# Fitting a nanobody to the helices of an LYR protein

A tyrosine sits in the middle of this helical site, with hydrophobic side chains beside it and arginines on either flank. The target is a Complex 1 LYR protein domain-containing protein from saccharomyceta, and the binder is a nanobody. Every structure and binding outcome here is a prediction from a modeled complex, not a measurement.

Target sequence: MTKLSGLQKEVLALYRGWIRMTYRKPRETRPHFLSYIHEEFGKYRDLPRKDFTTVEHLLRVGNKRLKMYSSPDLKDVH

Starting nanobody: DVQLVESGGGLVHPGGSLRLSCAASGRTDGLMEMGWFRQAPGKDREFVAAIFWIIYFEYYADSVQGRFTISRDNDKNSVYLQMNSLKPEDTAVYYCAARGVTLGDDDDREDFYWGRGTQVTVSS

Structure prediction before any mutation:
């Protein structure tokens, strides 16, 4: 039995949050946000299954950046 | 609206393999992930496997980890479940599921879509 079920749920919620945020952005800039999501979630895919410390760090950074990127005034990222 | 059609179910002996397919059609923009749930007689529906729609990232229930593999084919709007080393306890109706976001004027909402299911029976 793995100990990742709670952290796995948090990763899924973060992914869904970033996708919801992206689809609220102008259609023209969505590929830029999707590229960011792709890079960030690649880090989760490559992690050893029991590296809880690194997953927790990525969740903190991801949630902080989700709040920043969710601003209605932020239309694009380069 | 998204419509999901499953196929590939059947009867197999213990230790055998089956491959389930699910094709999505309709308005598939806004999809976040697709996956599989199953329901055995007299039990609640349970999660089996899912894969993110935007990035290639899959995850599994503990009970099928290492035996089942979910995959997707972008060109066909389809996901697949390769089921190996099947056991009698894998007997169930398998449902394709999808999660999507529908943007509204005032509010966003998530929608869940379900297929009709395909029977998998593992028996001697």
């Amino acid at each position: 039995m793995t100990k990742l079920s709670g952290l796995q749920k948090e990763v899924l919620a973060l992914y869904r949050g970033w996708i919801r945020m992206t689809y609220r952005k102008p259609r023209e800039t969505r590929p830029h946000f999707l590229s960011y999501i792709h890079e960030e979630f690649g880090k989760y895919r490559d992690l050893p299954r029991k590296d809880f410390t690194t997953v927790e760090h990525l969740l903190r950074v991801g949630n902080k950046r989700l709040k920043m990127y969710s601003s209605p005034d932020l239309k694009d990222v380069h | 609206d998204v419509q999901l059609v499953e196929s590939g179910g059947g009867l197999v002996h213990p230790g055998g393999s089956l491959r389930l397919s699910c094709a999505a059609s309709g308005r598939t923009d806004g999809l976040m992930e697709m996956g599989w749930f199953r329901q055995a007689p007299g039990k609640d529906r349970e999660f089996v496997a899912a894969i993110f729609w935007i990035i290639y990232f899959e995850y599994y229930a503990d009970s099928v980890q290492g035996r089942f593999t979910i995959s997707r084919d972008n060109d066909k709007n389809s996901v697949y479940l390769q089921m190996n080393s099947l056991k009698p306890e894998d007997t169930a109706v398998y449902y394709c599921a999808a999660r999507g976001v529908t943007l509204g004027d005032d509010d966003d909402r998530e929608d869940f879509y379900w297929g009709r299911g395909t029977q998998v029976t593992v028996s001697s």

Numbering runs sequentially along each chain, with no antibody scheme. The central tyrosine is the target's Tyr15. Initially, the binder's CDR2 loop covers it and its hydrophobic neighbors, CDR1 meets the target's Arg16, and CDR3 reaches its Arg20 and Arg24. All swaps are in the binder, and each trial modifies and is judged against the reference, the best design so far.

## 1. Phe52→His

Phe52, in CDR2, rests against the target's Leu12 and Tyr15. From what the model says, Phe52→His likely diminishes binding. No reliable pose emerges, but a smaller, more polar ring plausibly suits this hydrophobic patch less well.

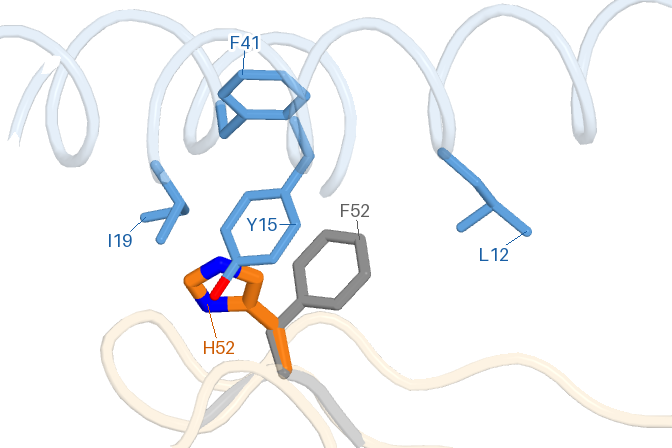
Phe52→His overlaid on the earlier pose, with the old side chain gray, the new one orange, and target Leu12, Tyr15, Ile19 and Phe41 blue. Only one of the repeated predictions is pictured each time, with dashes for its possible hydrogen bonds; the text follows the consensus of the predictions, so the two can differ.

## 2. Ile55→Phe/Leu103→Thr

Ile55, in CDR2, contacts the target's Tyr15, His38 and Phe41, while Leu103, in CDR3, contacts its Tyr23 and Arg24. The pair is expected to weaken the complex. The variant's placement is uncertain; crowding at 55 or lost hydrophobic surface at 103 could be responsible.

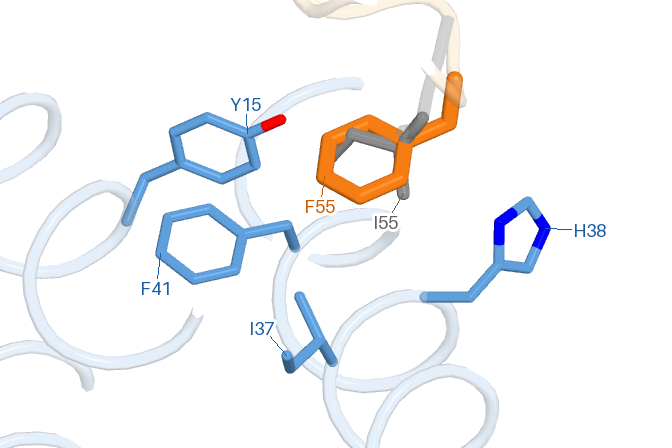
Ile55→Phe overlaid on the earlier pose, near target Tyr15, Ile37, His38 and Phe41.

## 3. Glu33→Asp/Asp108→Thr

Glu33, in CDR1, forms a salt bridge with the target's Arg16, and Asp108, in CDR3, forms one with its Arg24. In simulations, this variant is predicted to bind far more favorably, and it becomes the reference.

The pose shifts. Asp33 has no steady partner, while Thr108 lies against the target's Arg20, Tyr23 and Arg24. Threonine's methyl group may suit the tyrosine ring and the arginines' hydrocarbon stems, though neither swap can be credited alone. Evidently, losing salt bridges need not hurt.

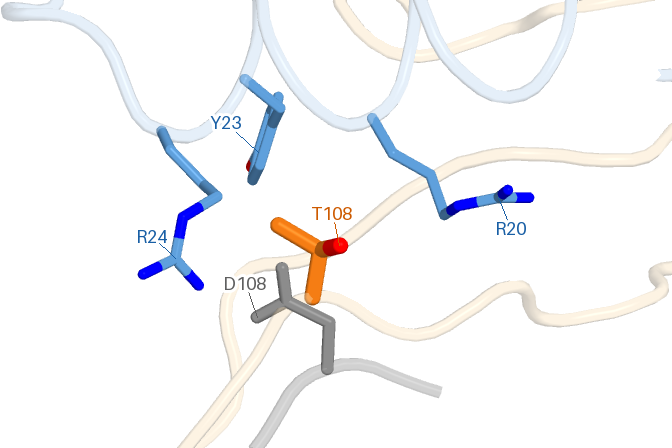
Asp108→Thr beside target Arg20, Tyr23 and Arg24.

## 4. Phe57→Leu

In the shifted pose, Phe57 of CDR2 touches the target's Leu4 and Leu12. The model suggests that Phe57→Leu enhances binding, so it is kept. Leu57 only grazes the target, but the binder's Tyr59 moves from target Thr2 and Leu4 onto Gln8 and Leu12. The smaller side chain may help by letting its neighbor settle.

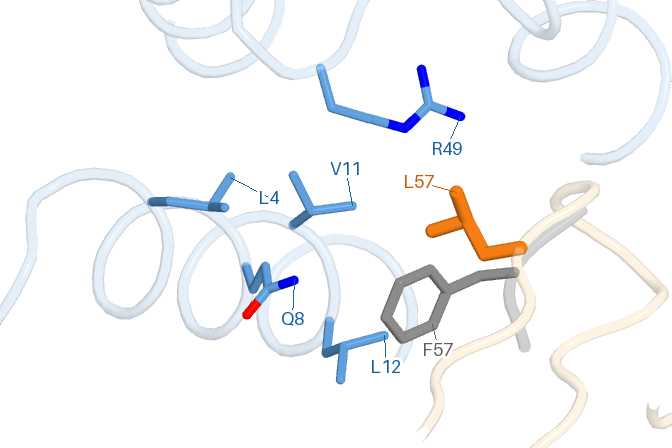
Phe57→Leu with target Leu4, Gln8, Val11, Leu12 and Arg49.

## 5. Ile55→Glu/Tyr59→Gln

Ile55 now sits against the target's Tyr15 and Phe41, and Tyr59 against its Gln8 and Leu12. These swaps are expected to weaken the complex greatly, and no dependable pose is found. Placing a charge between aromatic rings is probably costly, although the lost ring at 59 may contribute.

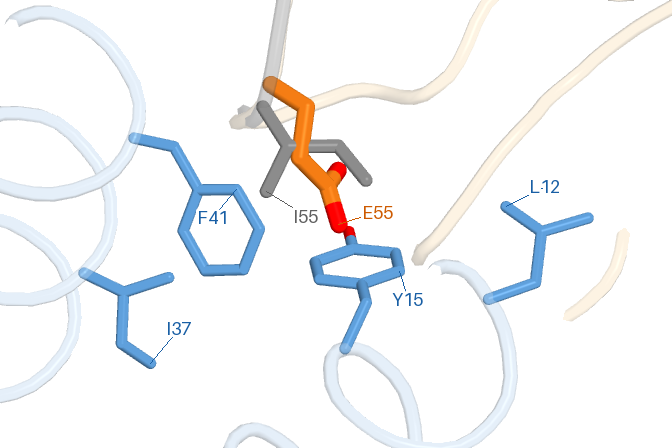
Ile55→Glu overlaid on the earlier pose, among target Leu12, Tyr15, Ile37 and Phe41.

## 6. Ile54→Tyr

Ile54, in CDR2, touches the target's Tyr15, Ile37 and His38, and its backbone hydrogen-bonds to His38. The Ile54→Tyr variant is computed to bind far less favorably than the reference.

Tyr54 packs against target Tyr15, Ile19 and Leu34, with backbone bonds to Tyr15 and His38. Meanwhile, binder Met32 loses its packing on target Tyr15, and binder Tyr56 leaves target Phe41. With contacts both gained and lost, the size of the penalty is unexplained.

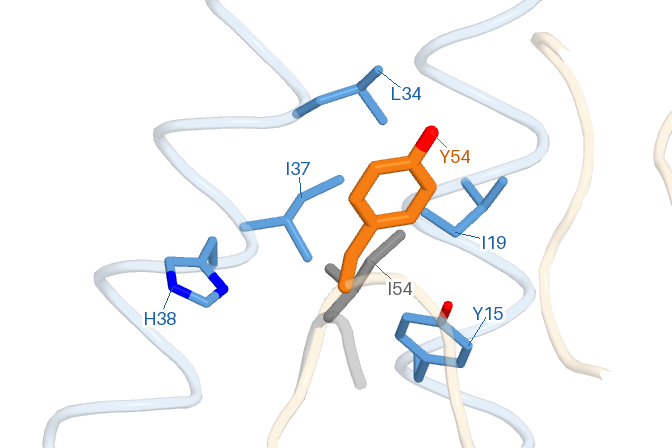
Ile54→Tyr among target Tyr15, Ile19, Leu34, Ile37 and His38.

## 7. Ile55→Val/Tyr56→Asp

Ile55 contacts the target's Tyr15 and Phe41. Next to it, Tyr56 hydrogen-bonds to target His38 and also lies across Phe41, Gly42 and Arg45. According to the model, this pair likely enhances binding, and both swaps are carried forward.

Val55 keeps the Phe41 contact, and Asp56 rests against Arg45. Elsewhere, binder Asp33 gains a salt bridge with target Arg16, and binder Ile54 leaves His38. Smaller side chains may seat the loop better, and an acid suits an arginine's surroundings, but these effects cannot be separated.

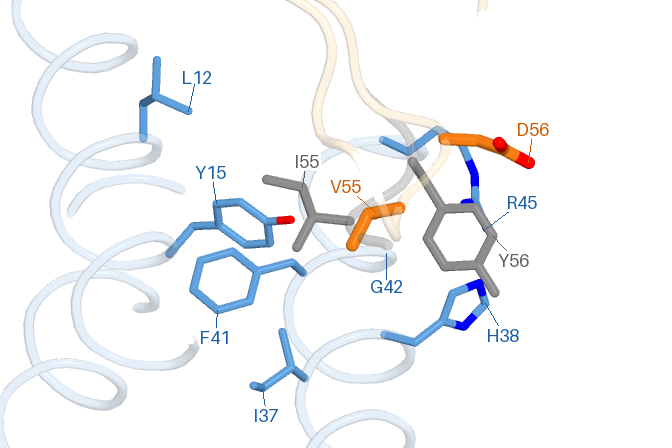
Ile55→Val/Tyr56→Asp near target Tyr15, His38, Phe41 and Arg45.

## 8. Ile54→Tyr/Asp111→Leu

Ile54 now touches the target's Tyr15, Ile19, Leu34 and Ile37, with a backbone bond to Tyr15. Asp111, in CDR3, has no lasting target contact. Together the swaps are expected to strengthen the complex, giving a new reference.

Tyr54 retains the backbone bond and covers Ile19 and Leu34, while binder Val55 picks up Ile37. Leu111 makes no steady contact either. The same tyrosine fared badly in trial 6, so either the trimmed neighbors at 55 and 56 now accommodate it or Leu111 helps indirectly.

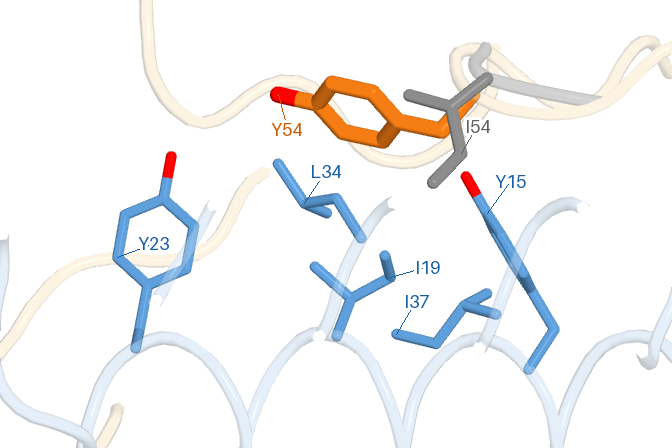
Ile54→Tyr with target Tyr15, Ile19, Tyr23, Leu34 and Ile37.

## 9. Phe52→Leu

Phe52 now spans the target's Val11, Leu12 and Tyr15. In simulations, the Phe52→Leu variant is predicted to bind less favorably than the reference. Leucine keeps Leu12 and Tyr15 but misses Val11. Taken with the histidine result, this suggests that the patch needs both the size and the nonpolar character of a phenyl ring.

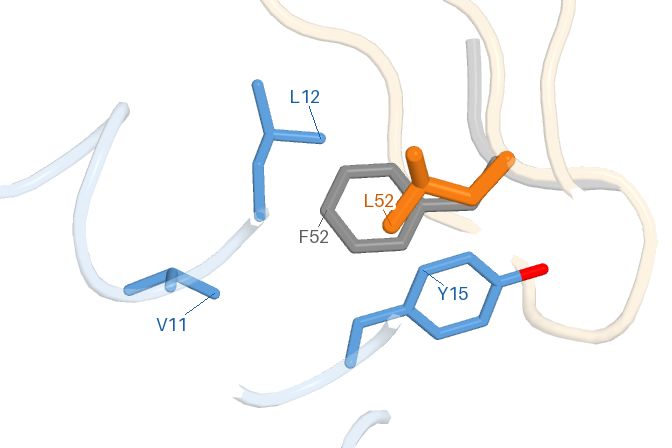
Phe52→Leu against target Val11, Leu12 and Tyr15.

## 10. Met32→Phe/Glu58→Tyr

Met32, in CDR1, lies on the target's Arg16 and Ile19, with a backbone bond to its Tyr15. Glu58, in CDR2, forms a salt bridge with target Arg45. The model points to much poorer binding for this pair. Phe32 preserves methionine's contacts, whereas Tyr58 finds no steady partner. The lost bridge is the likelier cause, though a rigid ring at 32 could also fit poorly.

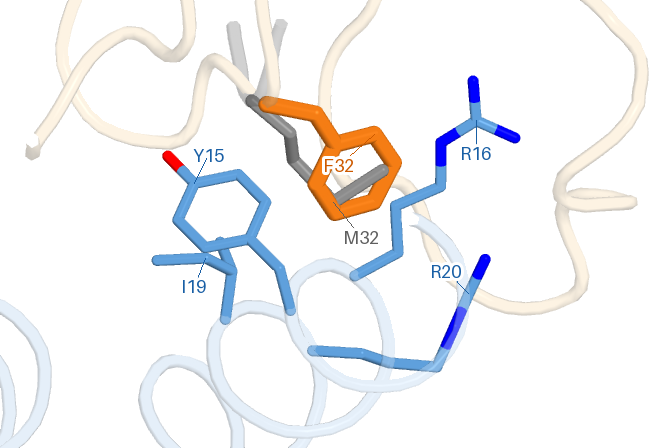
Met32→Phe beside target Tyr15, Arg16, Ile19 and Arg20.

## 11. Asp56→Tyr/Arg99→Asn

Asp56 touches the target's Arg45 and bonds to it through its backbone. Arg99, in CDR3, lies against target Arg16 despite their like charges. These swaps are expected to weaken the complex considerably.

Tyr56 contacts His38 and Arg45 without the backbone bond, and Asn99 still touches Arg16. The binder's Asp62 and Asp107 lose their salt bridges to target Arg49 and Arg24, respectively. Any relief of repulsion at 99 is apparently outweighed.

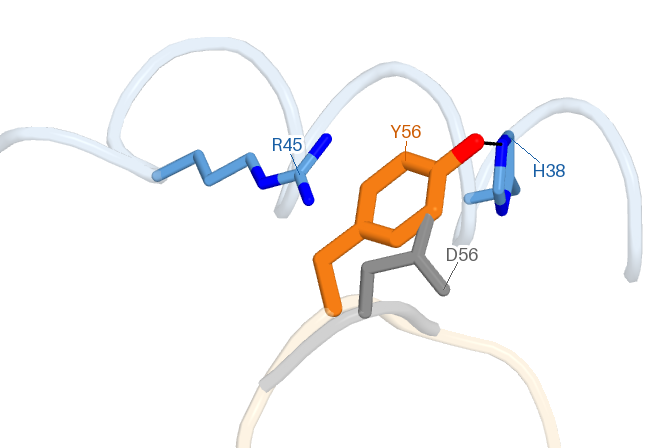
Asp56→Tyr beside target His38 and Arg45.

## 12. Phe52→Tyr/Glu58→Pro

Phe52 covers the target's Val11, Leu12 and Tyr15, and Glu58 pairs with its Arg45. This variant is computed to bind less favorably than the reference.

Tyr52 keeps the packing and adds a hydrogen bond to the backbone of Leu12. However, Pro58 has no steady contact, and binder Asp33 loses its bridge to target Arg16. The new bond probably cannot repay the loss of these charge pairs.

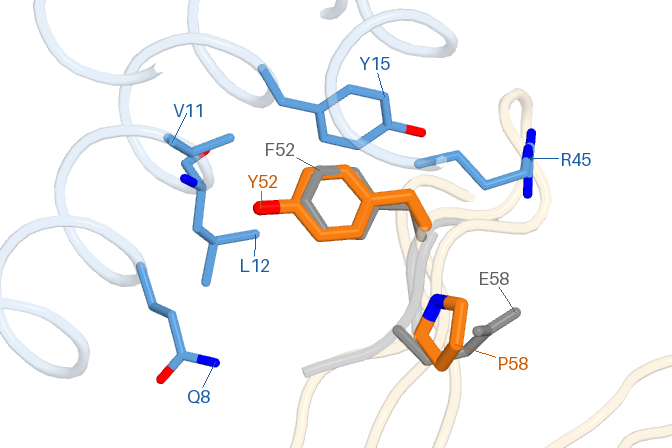
Phe52→Tyr/Glu58→Pro with target Val11, Leu12, Tyr15 and Arg45.

## 13. Leu103→Phe/Asp107→Asn

In CDR3, Leu103 now only brushes the target's Tyr23, while Asp107 forms a salt bridge with its Arg24. From what the model says, the pair likely diminishes binding. Phe103 settles on Tyr23, but binder Thr108 loses that ring, and Asn107 scarcely reaches Arg24. The phenylalanine may simply displace a useful contact, and the missing bridge's share is unclear.

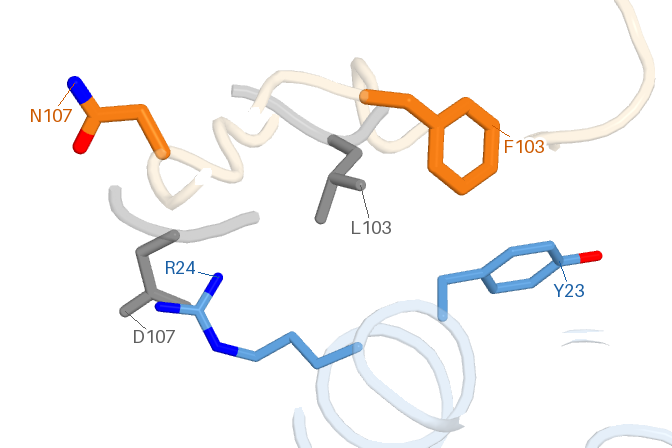
Leu103→Phe/Asp107→Asn beside target Tyr23 and Arg24.

## 14. Asp33→Glu/Asp107→Glu

Asp33 touches the target's Leu12 and pairs with its Arg16, while Asp107 pairs with its Arg24. Lengthening both acids is expected to weaken the complex greatly.

Glu33 keeps its bridge but loses Leu12, and Glu107 hardly meets Arg24. The binder's framework residues Asp62 and Gln65 also lose their bonds to target Arg49. Charge is unchanged, so geometry is the likely problem: one extra methylene may disturb the wider fit.

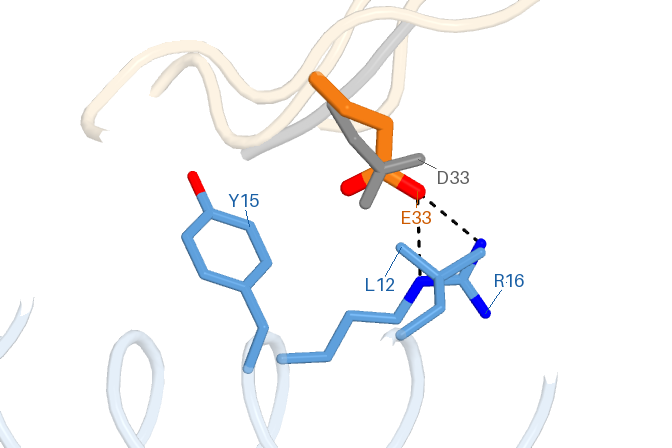
Asp33→Glu near target Leu12, Tyr15 and Arg16.

## 15. Asp56→Asn/Glu58→Tyr

Both acids meet the target's Arg45, Asp56 through packing and a backbone bond, and Glu58 through a salt bridge. In simulations, the variant is predicted to bind far less favorably. Asn56 retains only the backbone bond, and Tyr58 makes no lasting contact. Removing two negative charges beside this arginine is the probable cost.

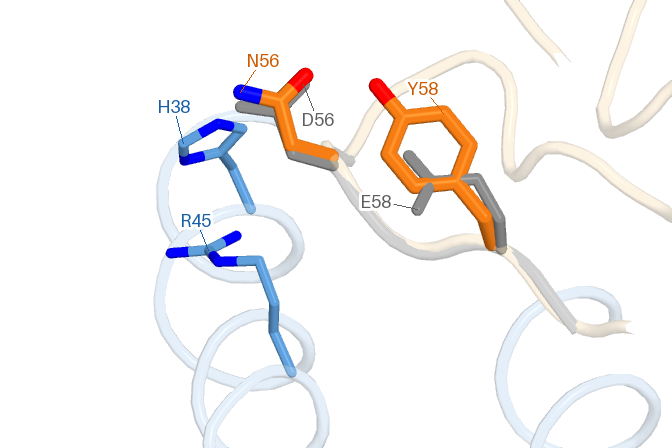
Asp56→Asn/Glu58→Tyr near target His38 and Arg45.

## 16. Glu58→Tyr/Tyr59→Trp

Glu58 bridges to the target's Arg45, and Tyr59 now rests on its Gln8 and Val11. The model suggests that this pair sharply diminishes binding. Trp59 keeps the same partners, Tyr58 again has none, and binder Val55 loses target Ile37. Every variant lacking Glu58 has done worse, which implicates its salt bridge, although it was never swapped alone.

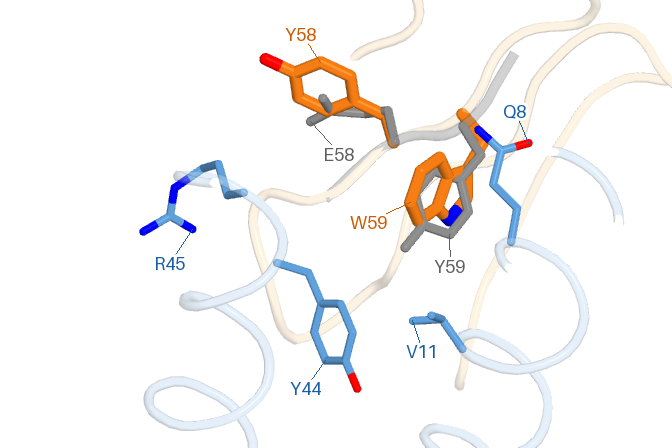
Glu58→Tyr/Tyr59→Trp with target Gln8, Val11, Tyr44 and Arg45.

## 17. Met32→Ile/Val55→Asn

Met32 lies on the target's Arg16 and Ile19, its backbone bonded to Tyr15. Val55 nestles among target Tyr15, Ile37 and Phe41. The swaps are expected to weaken the complex severely.

The binder adopts a different pose, with Ile32 on target Leu12 and Asn55 only skimming Phe41, Tyr44 and Arg45. An amide probably suits the hydrophobic cluster poorly, though branching at 32 may also unsettle the fit.

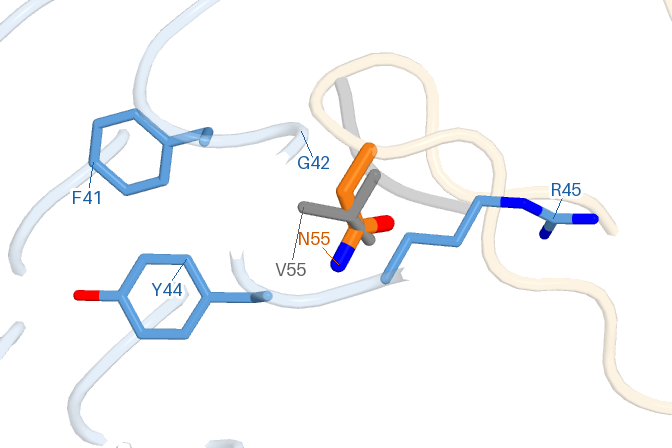
Val55→Asn, with the old binder overlaid on the new pose, near target Phe41, Gly42, Tyr44 and Arg45.

## 18. Tyr59→Asn/Asp107→Ala

Tyr59 contacts the target's Gln8 and Val11, and Asp107 pairs with its Arg24. The variant is computed to bind about as favorably as the reference, which stays in place.

Asn59 touches Gln8 and hydrogen-bonds to its backbone, while Ala107 has no steady contact. Binder Tyr60 and Asp62 gain bonds to target Gln8 and Thr2, respectively, as the framework's bonds to target Arg49 disappear. The gains may offset the losses, so neither original side chain appears indispensable.

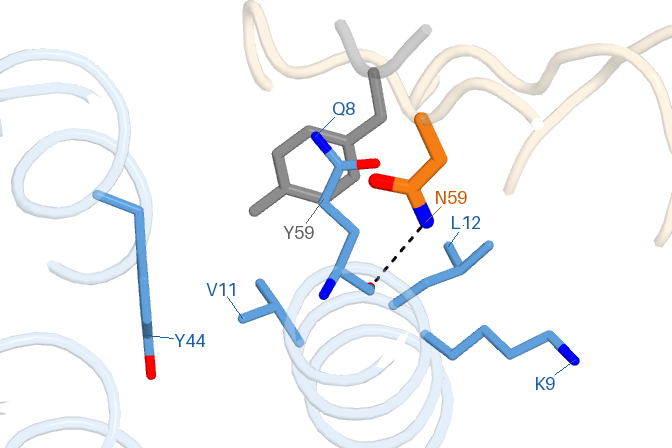
Tyr59→Asn near target Gln8, Lys9, Val11, Leu12 and Tyr44.

## The resulting design

The best design is the reference from trial 8, carrying Glu33→Asp/Ile54→Tyr/Ile55→Val/Tyr56→Asp/Phe57→Leu/Asp108→Thr/Asp111→Leu. It is predicted to bind far more favorably than the starting nanobody, and its interface is modeled with confidence.

Final nanobody: DVQLVESGGGLVHPGGSLRLSCAASGRTDGLMDMGWFRQAPGKDREFVAAIFWYVDLEYYADSVQGRFTISRDNDKNSVYLQMNSLKPEDTAVYYCAARGVTLGDDDTRELFYWGRGTQVTVSS

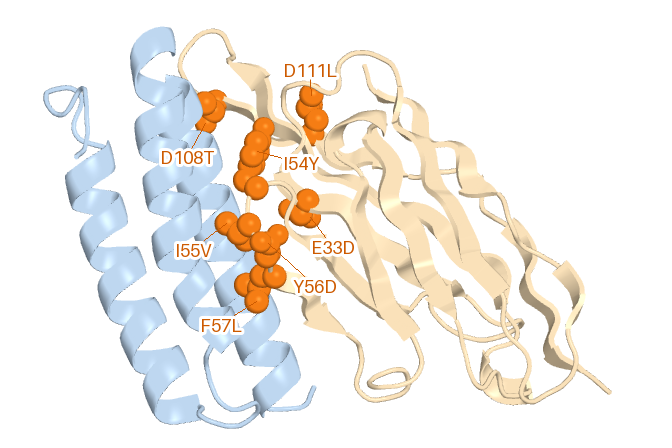
The final complex, with the target pale blue, the binder pale orange, and side chains that differ from the start as orange spheres.

## What this target wants

The predictions favor a close hydrophobic fit around the target's Tyr15. Binder position 52 does best with phenylalanine over Val11, Leu12 and Tyr15, and position 55 with a small nonpolar residue against Tyr15, Ile37 and Phe41. Binder Met32 and Tyr54 cover target Ile19 and, with Trp53, offer backbone hydrogen bonds to Tyr15. Tyrosine at 54 is favored only in the company of Val55, Asp56 and Leu111. At 57, leucine is preferred to phenylalanine.

Around this core, the predictions favor well-placed acids: binder Asp33 at target Arg16, and binder Asp56 and Glu58 at target Arg45. Binder Glu110 pairs with target Arg20 but was never varied. Against the target's Arg20, Tyr23 and Arg24, the favored design has a small, neutral threonine at 108, while binder positions 59 and 107 appear more negotiable.

The predictions argue against smaller side chains at 52, polar or bulky ones at 55, removing the acids near target Arg45, and lengthening the acids at 33 and 107 together. Most of this evidence comes from paired swaps, so each preference is best trusted in the setting where it appeared.